# Side-chain substitutions in a minibinder for a CPA2 antiporter regulatory subunit

The target is the regulatory subunit of a CPA2-family potassium/proton antiporter from Halobacteria.

Target sequence: MRVFETQVPGVGRRYTLRFPAGGEFVVLLRNDGGRKTYWRENQSVDGDALFEVSESESRKIAEIFDGTYFAPVEDGLREALHDARVRWVEVDDDSPLANRTIRETGIRSRTGVSILAIQRGERTLSTPSPDAEIRPGDVVVVVGTDEAYREFDSYLSGDGHASPT

Starting binder sequence: SPYKNMTPEQIFALAEELLILRYHFLRTGDKEILRAIKRKYAILNIALDGRSMSEFTGPQRFLFKIAKAFIGQLVEEHAGEN

In silico complex, binder last:
């Protein structure tokens, strides 16, 4: 395959891809980011218009051609993946989590949020036991649904759970 | 393999997806979710194979460690299931 580049003043750049088996694929890269594509037999005349795509659409096409495109919908799992998130939660000195064991917080039973790990400085406490203490300055890695996070955020705000002092 | 060319951000998103799918699997026992976990975990291992951890940010390395620990255990526990 041979590639030819031509400047198109005021419009953009045109690439012509000439295939050994015959035919030419022509791409007009417009200055506005749009791409127009054509197919032609080769020599004389204007090609047949194929399609026009935006810059972002062309990136998806390029990923598909080079085999790096991840399908955003994998089977019927999109809804499950959209329903929940992983979050990093910083534990402040006055946090309801601070100076409590995971068991003492009751986070899973109260909210449905699961604690995956505790990051303490450079250390990671992965799969912490229920007896693991949460300390001020920790980052707690959690997973839950949007519903579970509504309950979790309420718990963190201390509504009706704050110690009277 | 096209998975060898995944960006750090794509690998991070894959690790997040695995942890989310695990959360749903533990609640439902849905075998379709388990099959997706096994497939996506294989992709994660291909994408990370031979890569230096210096290519990744601290949060990325942290999430990959968590995902490999939790998902690796889950996949091993269900190795005989289709």
């Amino acid at each position: 395959m041979r590639v030819f580049e031509t400047q198109v003043p005021g419009v953009g750049r045109r690439y012509t891809l000439r295939f050994p088996a015959g035919g030419e694929f022509v791409v007009l890269l417009r200055n506005d980011g749009g791409r127009k594509t054509y197919w032609r037999e080769n020599q004389s005349v204007d090609g047949d218009a194929l399609f026009e795509v935006s810059e972002s659409e062309s990136r998806k096409i390029a990923e598909i051609f080079d085999g790096t495109y991840f399908a955003p919908v994998e089977d019927g799992l999109r809804e499950a993946l959209h329903d929940a998130r992983v979050r990093w939660v910083e534990v402040d000195d006055d946090s309801p989590l601070a100076n409590r064991t995971i068991r003492e917080t009751g986070i899973r039973s109260r909210t449905g949020v699961s604690i995956l790990a505790i990051q303490r400085g450079e250390r990671t406490l992965s799969t912490p036991s229920p007896d693991a203490e949460i300390r001020p300055g920790d980052v707690v890695v959690v997973v839950g649904t949007d519903e579970a996070y509504r309950e979790f955020d309420s718990y963190l705000s201390g509504d009706g759970h704050a110690s009277p002092t | 393999s096209p998975y060898k060319n995944m960006t750090p951000e794509q690998i991070f998103a894959l690790a997040e997806e695995l942890l989310i799918l695990r959360y749903h699997f533990l609640r439902t026992g849905d075998k379709e979710i388990l099959r997706a976990i096994k497939r996506k975990y294989a992709i994660l291992n291909i994408a990370l194979d031979g890569r230096s951890m210096s290519e990744f940010t601290g949060p990325q390395r942290f999430l990959f460690k968590i995902a490999k620990a939790f998902i690796g255990q889950l996949v091993e526990e269900h190795a005989g299931e289709n």

Every structure and outcome here reflects how a prediction model sees the interface, and none is a laboratory measurement.

## 1. What does leucine do at binder position 10?

Q10L is predicted to impair binding, so the starting design remains the parent. Q10, in helix 1, only grazes target T68. The leucine variant cannot be placed on the target with confidence, which leaves no contacts to explain the loss.

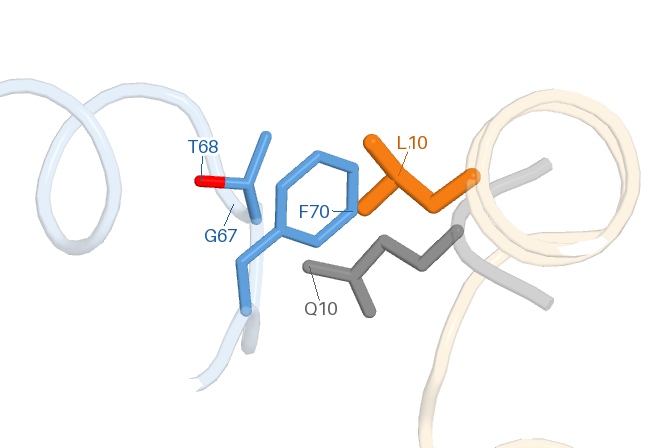
Q10L with target G67, T68 and F70, showing the old side chain in gray, the new one in orange and target residues in blue. In every panel, a dashed line is a polar contact in that particular model; the text counts only contacts that most of the models share.

## 2. What if lysine replaces binder P59?

P59K is predicted to improve binding greatly, and this variant becomes the parent. The proline in helix 3 has no consistent contact with the target, whereas lysine lies against target W88. Its long, positively charged side chain may suit the aromatic ring, and removing proline may also steady the helix.

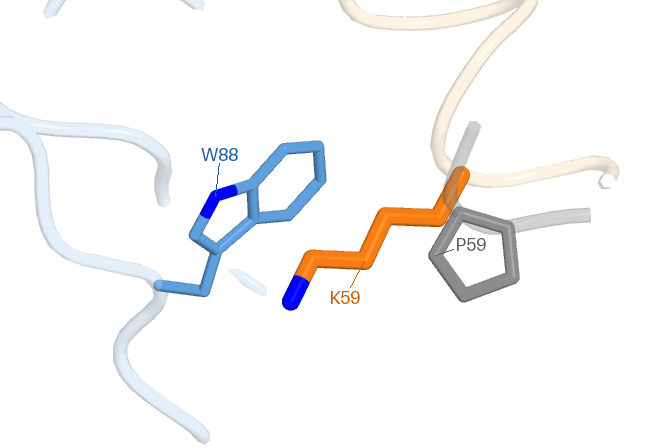
P59K with target W88.

## 3. How does histidine compare with binder F70?

F70H is predicted to be beneficial and joins K59 in the parent. Both rings reach from helix 3 to target L116 and T127, but histidine also hydrogen bonds to the backbone of target L116 and S126. Phenylalanine's side chain cannot make such bonds, which probably explains the gain. Nearby, binder K65 picks up target T124, while binder F62 loses target A117.

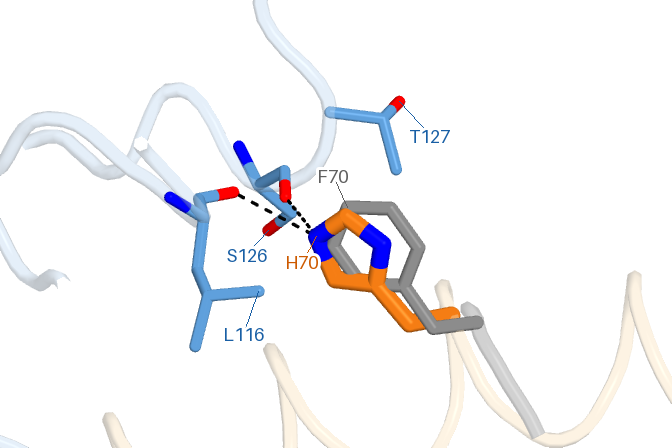
F70H with target L116, S126 and T127.

## 4. What happens with valine at binder position 17?

E17V is predicted to be neutral, and the parent stays. In helix 1, glutamate rests against target L81, while valine meets target P72 instead. Contacts also appear elsewhere, including a hydrogen bond from binder K40 to the backbone of target P72, but they bring no clear benefit.

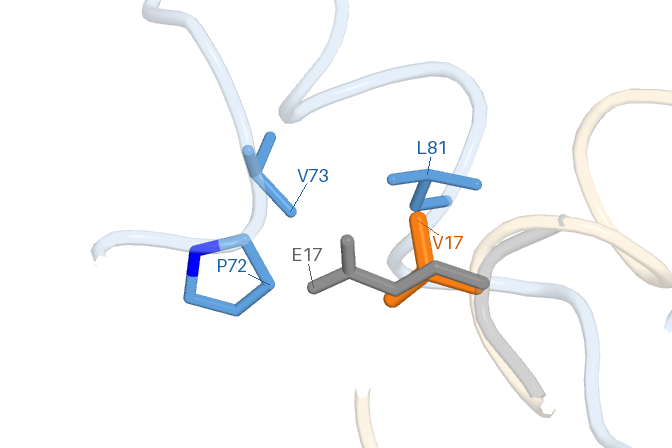
E17V with target P72, V73 and L81.

## 5. What does a positive charge do at binder position 43?

I43K is predicted to leave binding about the same and is not kept. This helix 2 isoleucine only brushes target F70, and lysine finds no lasting partner. Target F70 trades a contact with binder M6 for one with binder R39, apparently an even exchange.

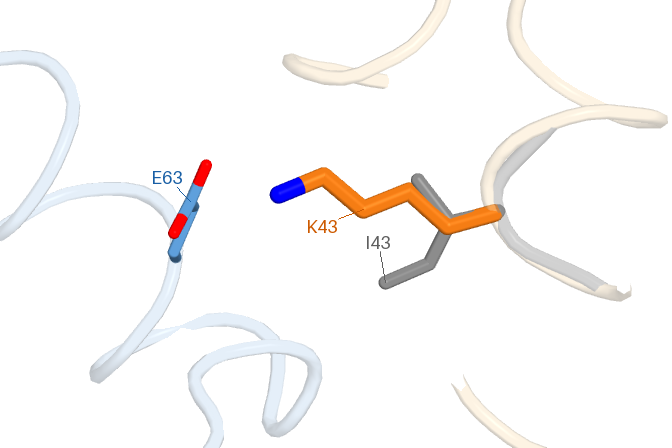
I43K with target E63, the old binder superimposed on the new pose.

## 6. What if binder E9 loses its charge?

The predicted effect of E9Q is neutral, so E9 stays. The helix 1 glutamate hardly reaches target T68, and glutamine makes no steady contact. The charge seems to contribute little here.

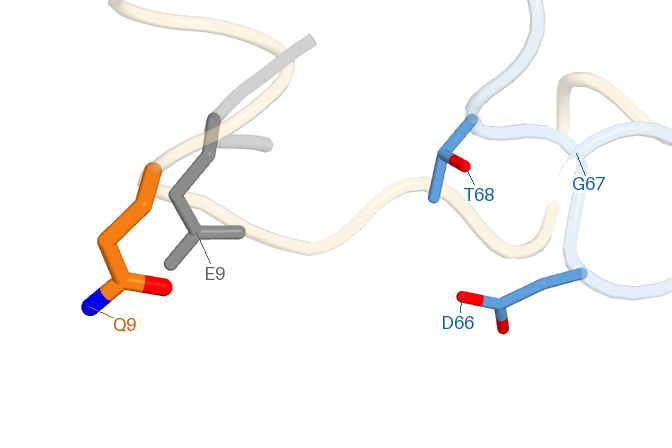
E9Q with target D66, G67 and T68.

## 7. What if binder E9 is shortened?

E9D is also predicted to be neutral and is set aside. Aspartate keeps the charge but gives up the faint contact with target T68. Together with E9Q, this suggests that position 9 lies outside the working interface.

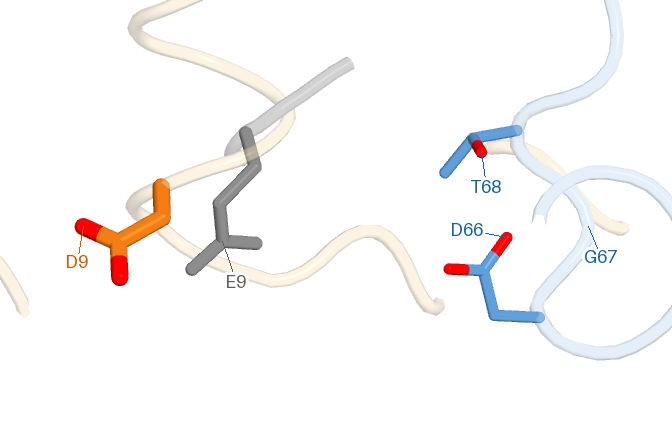
E9D with target D66, G67 and T68.

## 8. How does glutamine compare with binder Y23?

Y23Q is predicted to be strongly deleterious, and the parent keeps its tyrosine. From helix 1, Y23 covers target S114, V143 and G144 and hydrogen bonds to the backbone of target G112. Glutamine bonds to S114 instead and packs only against V143.

Binder I20 also loses target R85, and binder H24 loses both its packing and its hydrogen bond with target A80. The broad ring probably helps seat this whole stretch of helix.

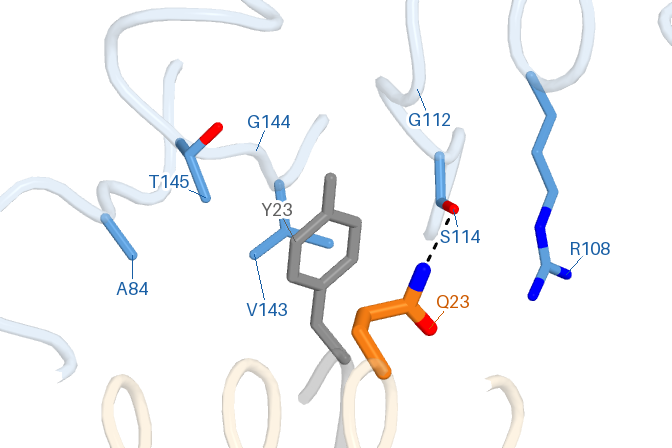
Y23Q with target residues including G112, S114, V143 and G144.

## 9. What does lysine do at binder position 24?

Little change in binding is predicted for H24K, so H24 remains. The helix 1 histidine touches target A80 and hydrogen bonds to its backbone. Lysine instead lies along target L81 and forms a salt bridge with target D83, plausibly compensating. Other shifts look mixed: binder Q10 bonds to the backbone of target Y69, but binder E17 comes near the like charge of target D75.

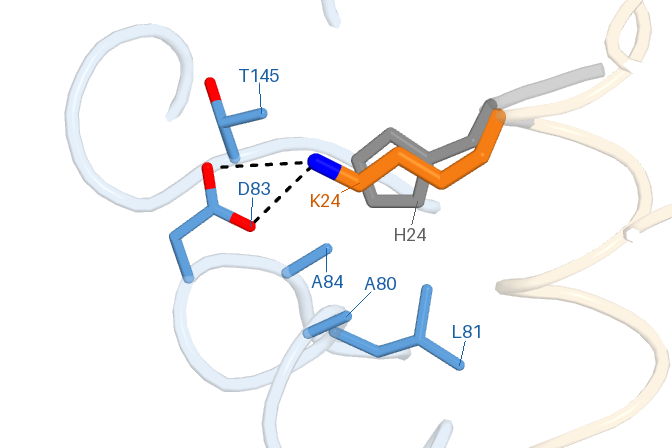
H24K with target residues including A80, L81 and D83.

## 10. What happens with valine at binder position 10?

Q10V is predicted to be neutral and is not carried forward. In this parent, glutamine skims target G67, while valine settles against target G67, T68 and F70. Extra packing here evidently earns little. Since valine is tolerated, hydrophobicity alone seems unlikely to explain Q10L, although that trial has a different parent.

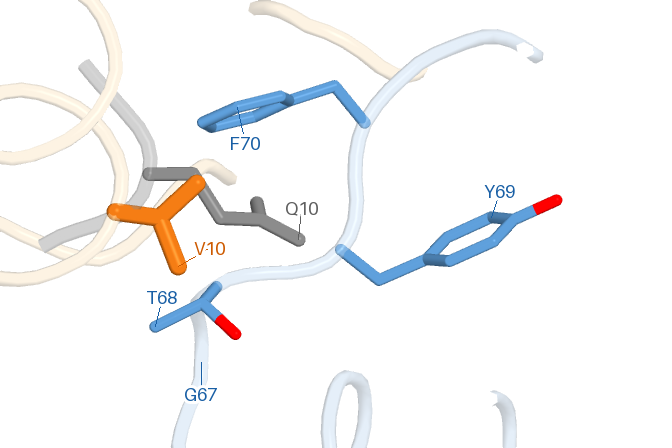
Q10V with target G67, T68, Y69 and F70.

## 11. What if isoleucine replaces binder E17?

With E17I, predicted binding is essentially unchanged, and the parent stands. Both side chains contact target L81. Glutamate, valine and isoleucine all fare alike, so this position appears to need neither a charge nor a branched hydrophobic group.

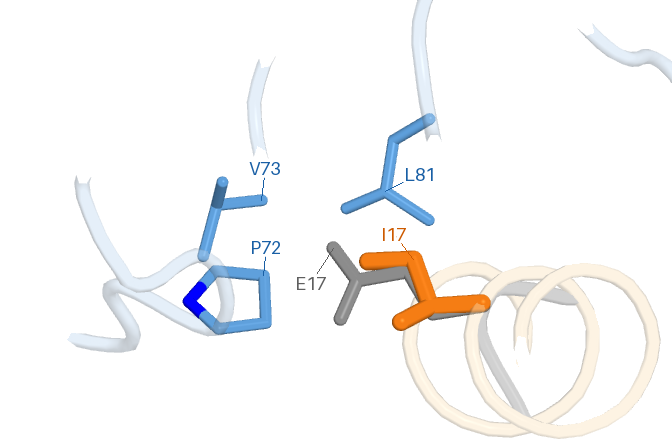
E17I with target P72, V73 and L81.

## 12. What does glycine do at binder position 19?

L19G is predicted to impair binding severely, so L19 is retained. The helix 1 leucine sits against target L116, whereas glycine, with no side chain, scarcely reaches target V143. Binder K65 and H70 also lose target T124 and T127 respectively, and new contacts by binder Y23 and F62 do not compensate. A gap in the hydrophobic packing is a likely cause, perhaps along with a more flexible helix.

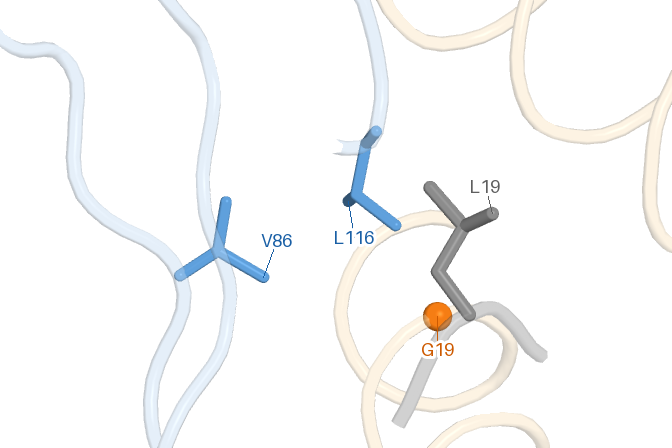
L19G with target V86 and L116.

## 13. How does valine compare with binder I33?

I33V is predicted to make no real difference and is not adopted. From helix 2, either residue makes only glancing contact with target L77, so removing one carbon presumably disturbs little.

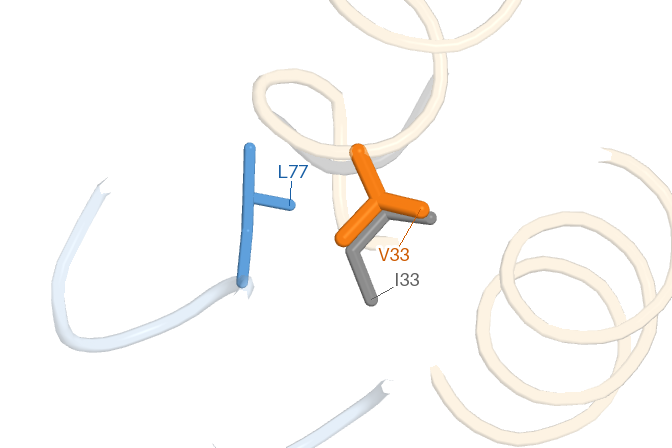
I33V with target L77.

## 14. What happens with tyrosine at binder position 20?

A large loss of binding is predicted for I20Y, and the parent keeps I20. This helix 1 isoleucine fits among target L81, A84 and R85, of which tyrosine retains only A84. Binder L19 gains target V86, but binder H24 loses its hold on target A80, as with Y23Q. The ring is probably too bulky for the site and displaces its neighbors.

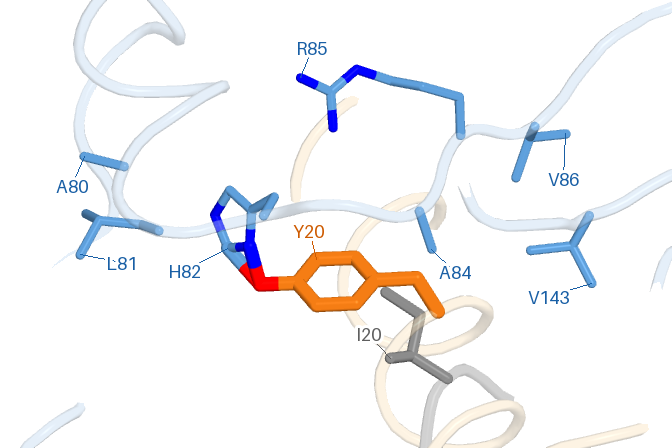
I20Y with target residues including A80, L81, A84, R85 and V86.

## 15. What does a negative charge do at binder position 13?

A13E is predicted to be neutral, leaving the parent as it is. The helix 1 alanine has marginal contact with target T68, and glutamate has no stable partner. The added charge may simply face the solvent.

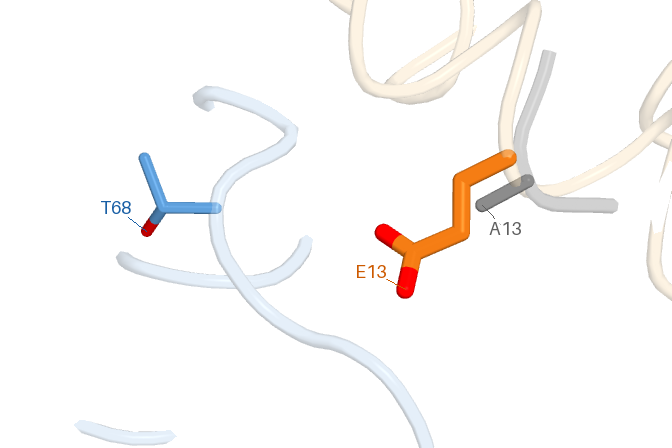
A13E with target T68.

## 16. What if isoleucine replaces binder F62?

F62I is predicted to improve binding and is kept. In helix 3, phenylalanine contacts target W88, Q119, T124 and V141, while isoleucine keeps just W88 and Q119. The contacts alone do not explain the gain, though a smaller side chain may let the helix sit more comfortably.

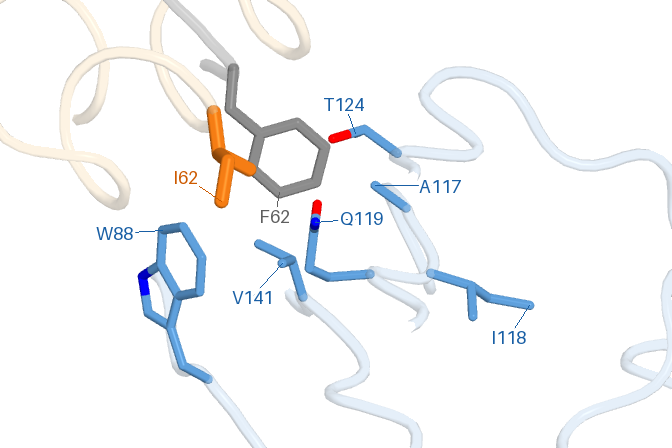
F62I with target residues including W88, Q119, T124 and V141.

## What does this target want from a binder?

The best design overall carries P59K, F70H and F62I, all in helix 3. Its interface is modelled with confidence, and it is predicted to bind far better than the start.

Final binder sequence: SPYKNMTPEQIFALAEELLILRYHFLRTGDKEILRAIKRKYAILNIALDGRSMSEFTGKQRILFKIAKAHIGQLVEEHAGEN

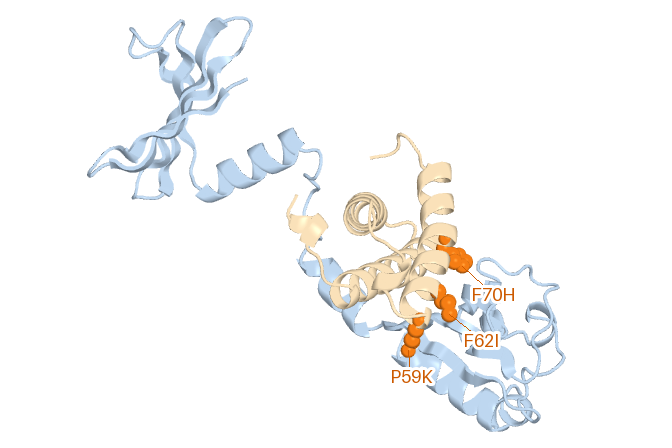
The final complex, with the target in pale blue, the binder in pale orange and the side chains that differ from the start as orange spheres.

The predictions favor an interface carried by two binder helices. On helix 1, they favor leucine at position 19 against target L116, a branched aliphatic residue at 20 among target L81, A84 and R85, and tyrosine at 23 to combine broad packing with a hydrogen bond to the backbone of target G112. Position 24 accepts histidine or lysine, each with its own polar partner.

On helix 3, they favor lysine over proline at 59 and isoleucine over phenylalanine at 62. Both join binder F12 and L63 around target W88. At binder position 70 they favor histidine, a ring that keeps its packing while hydrogen bonding to the target backbone.

The changes to avoid, by these predictions, are stripping the side chain from binder position 19, putting a bulky ring at 20, trading the ring at 23 for glutamine and, for less clear reasons, placing leucine at 10. The substitutions tried at binder positions 9, 13, 17, 33 and 43 are tolerated but offer no expected gain.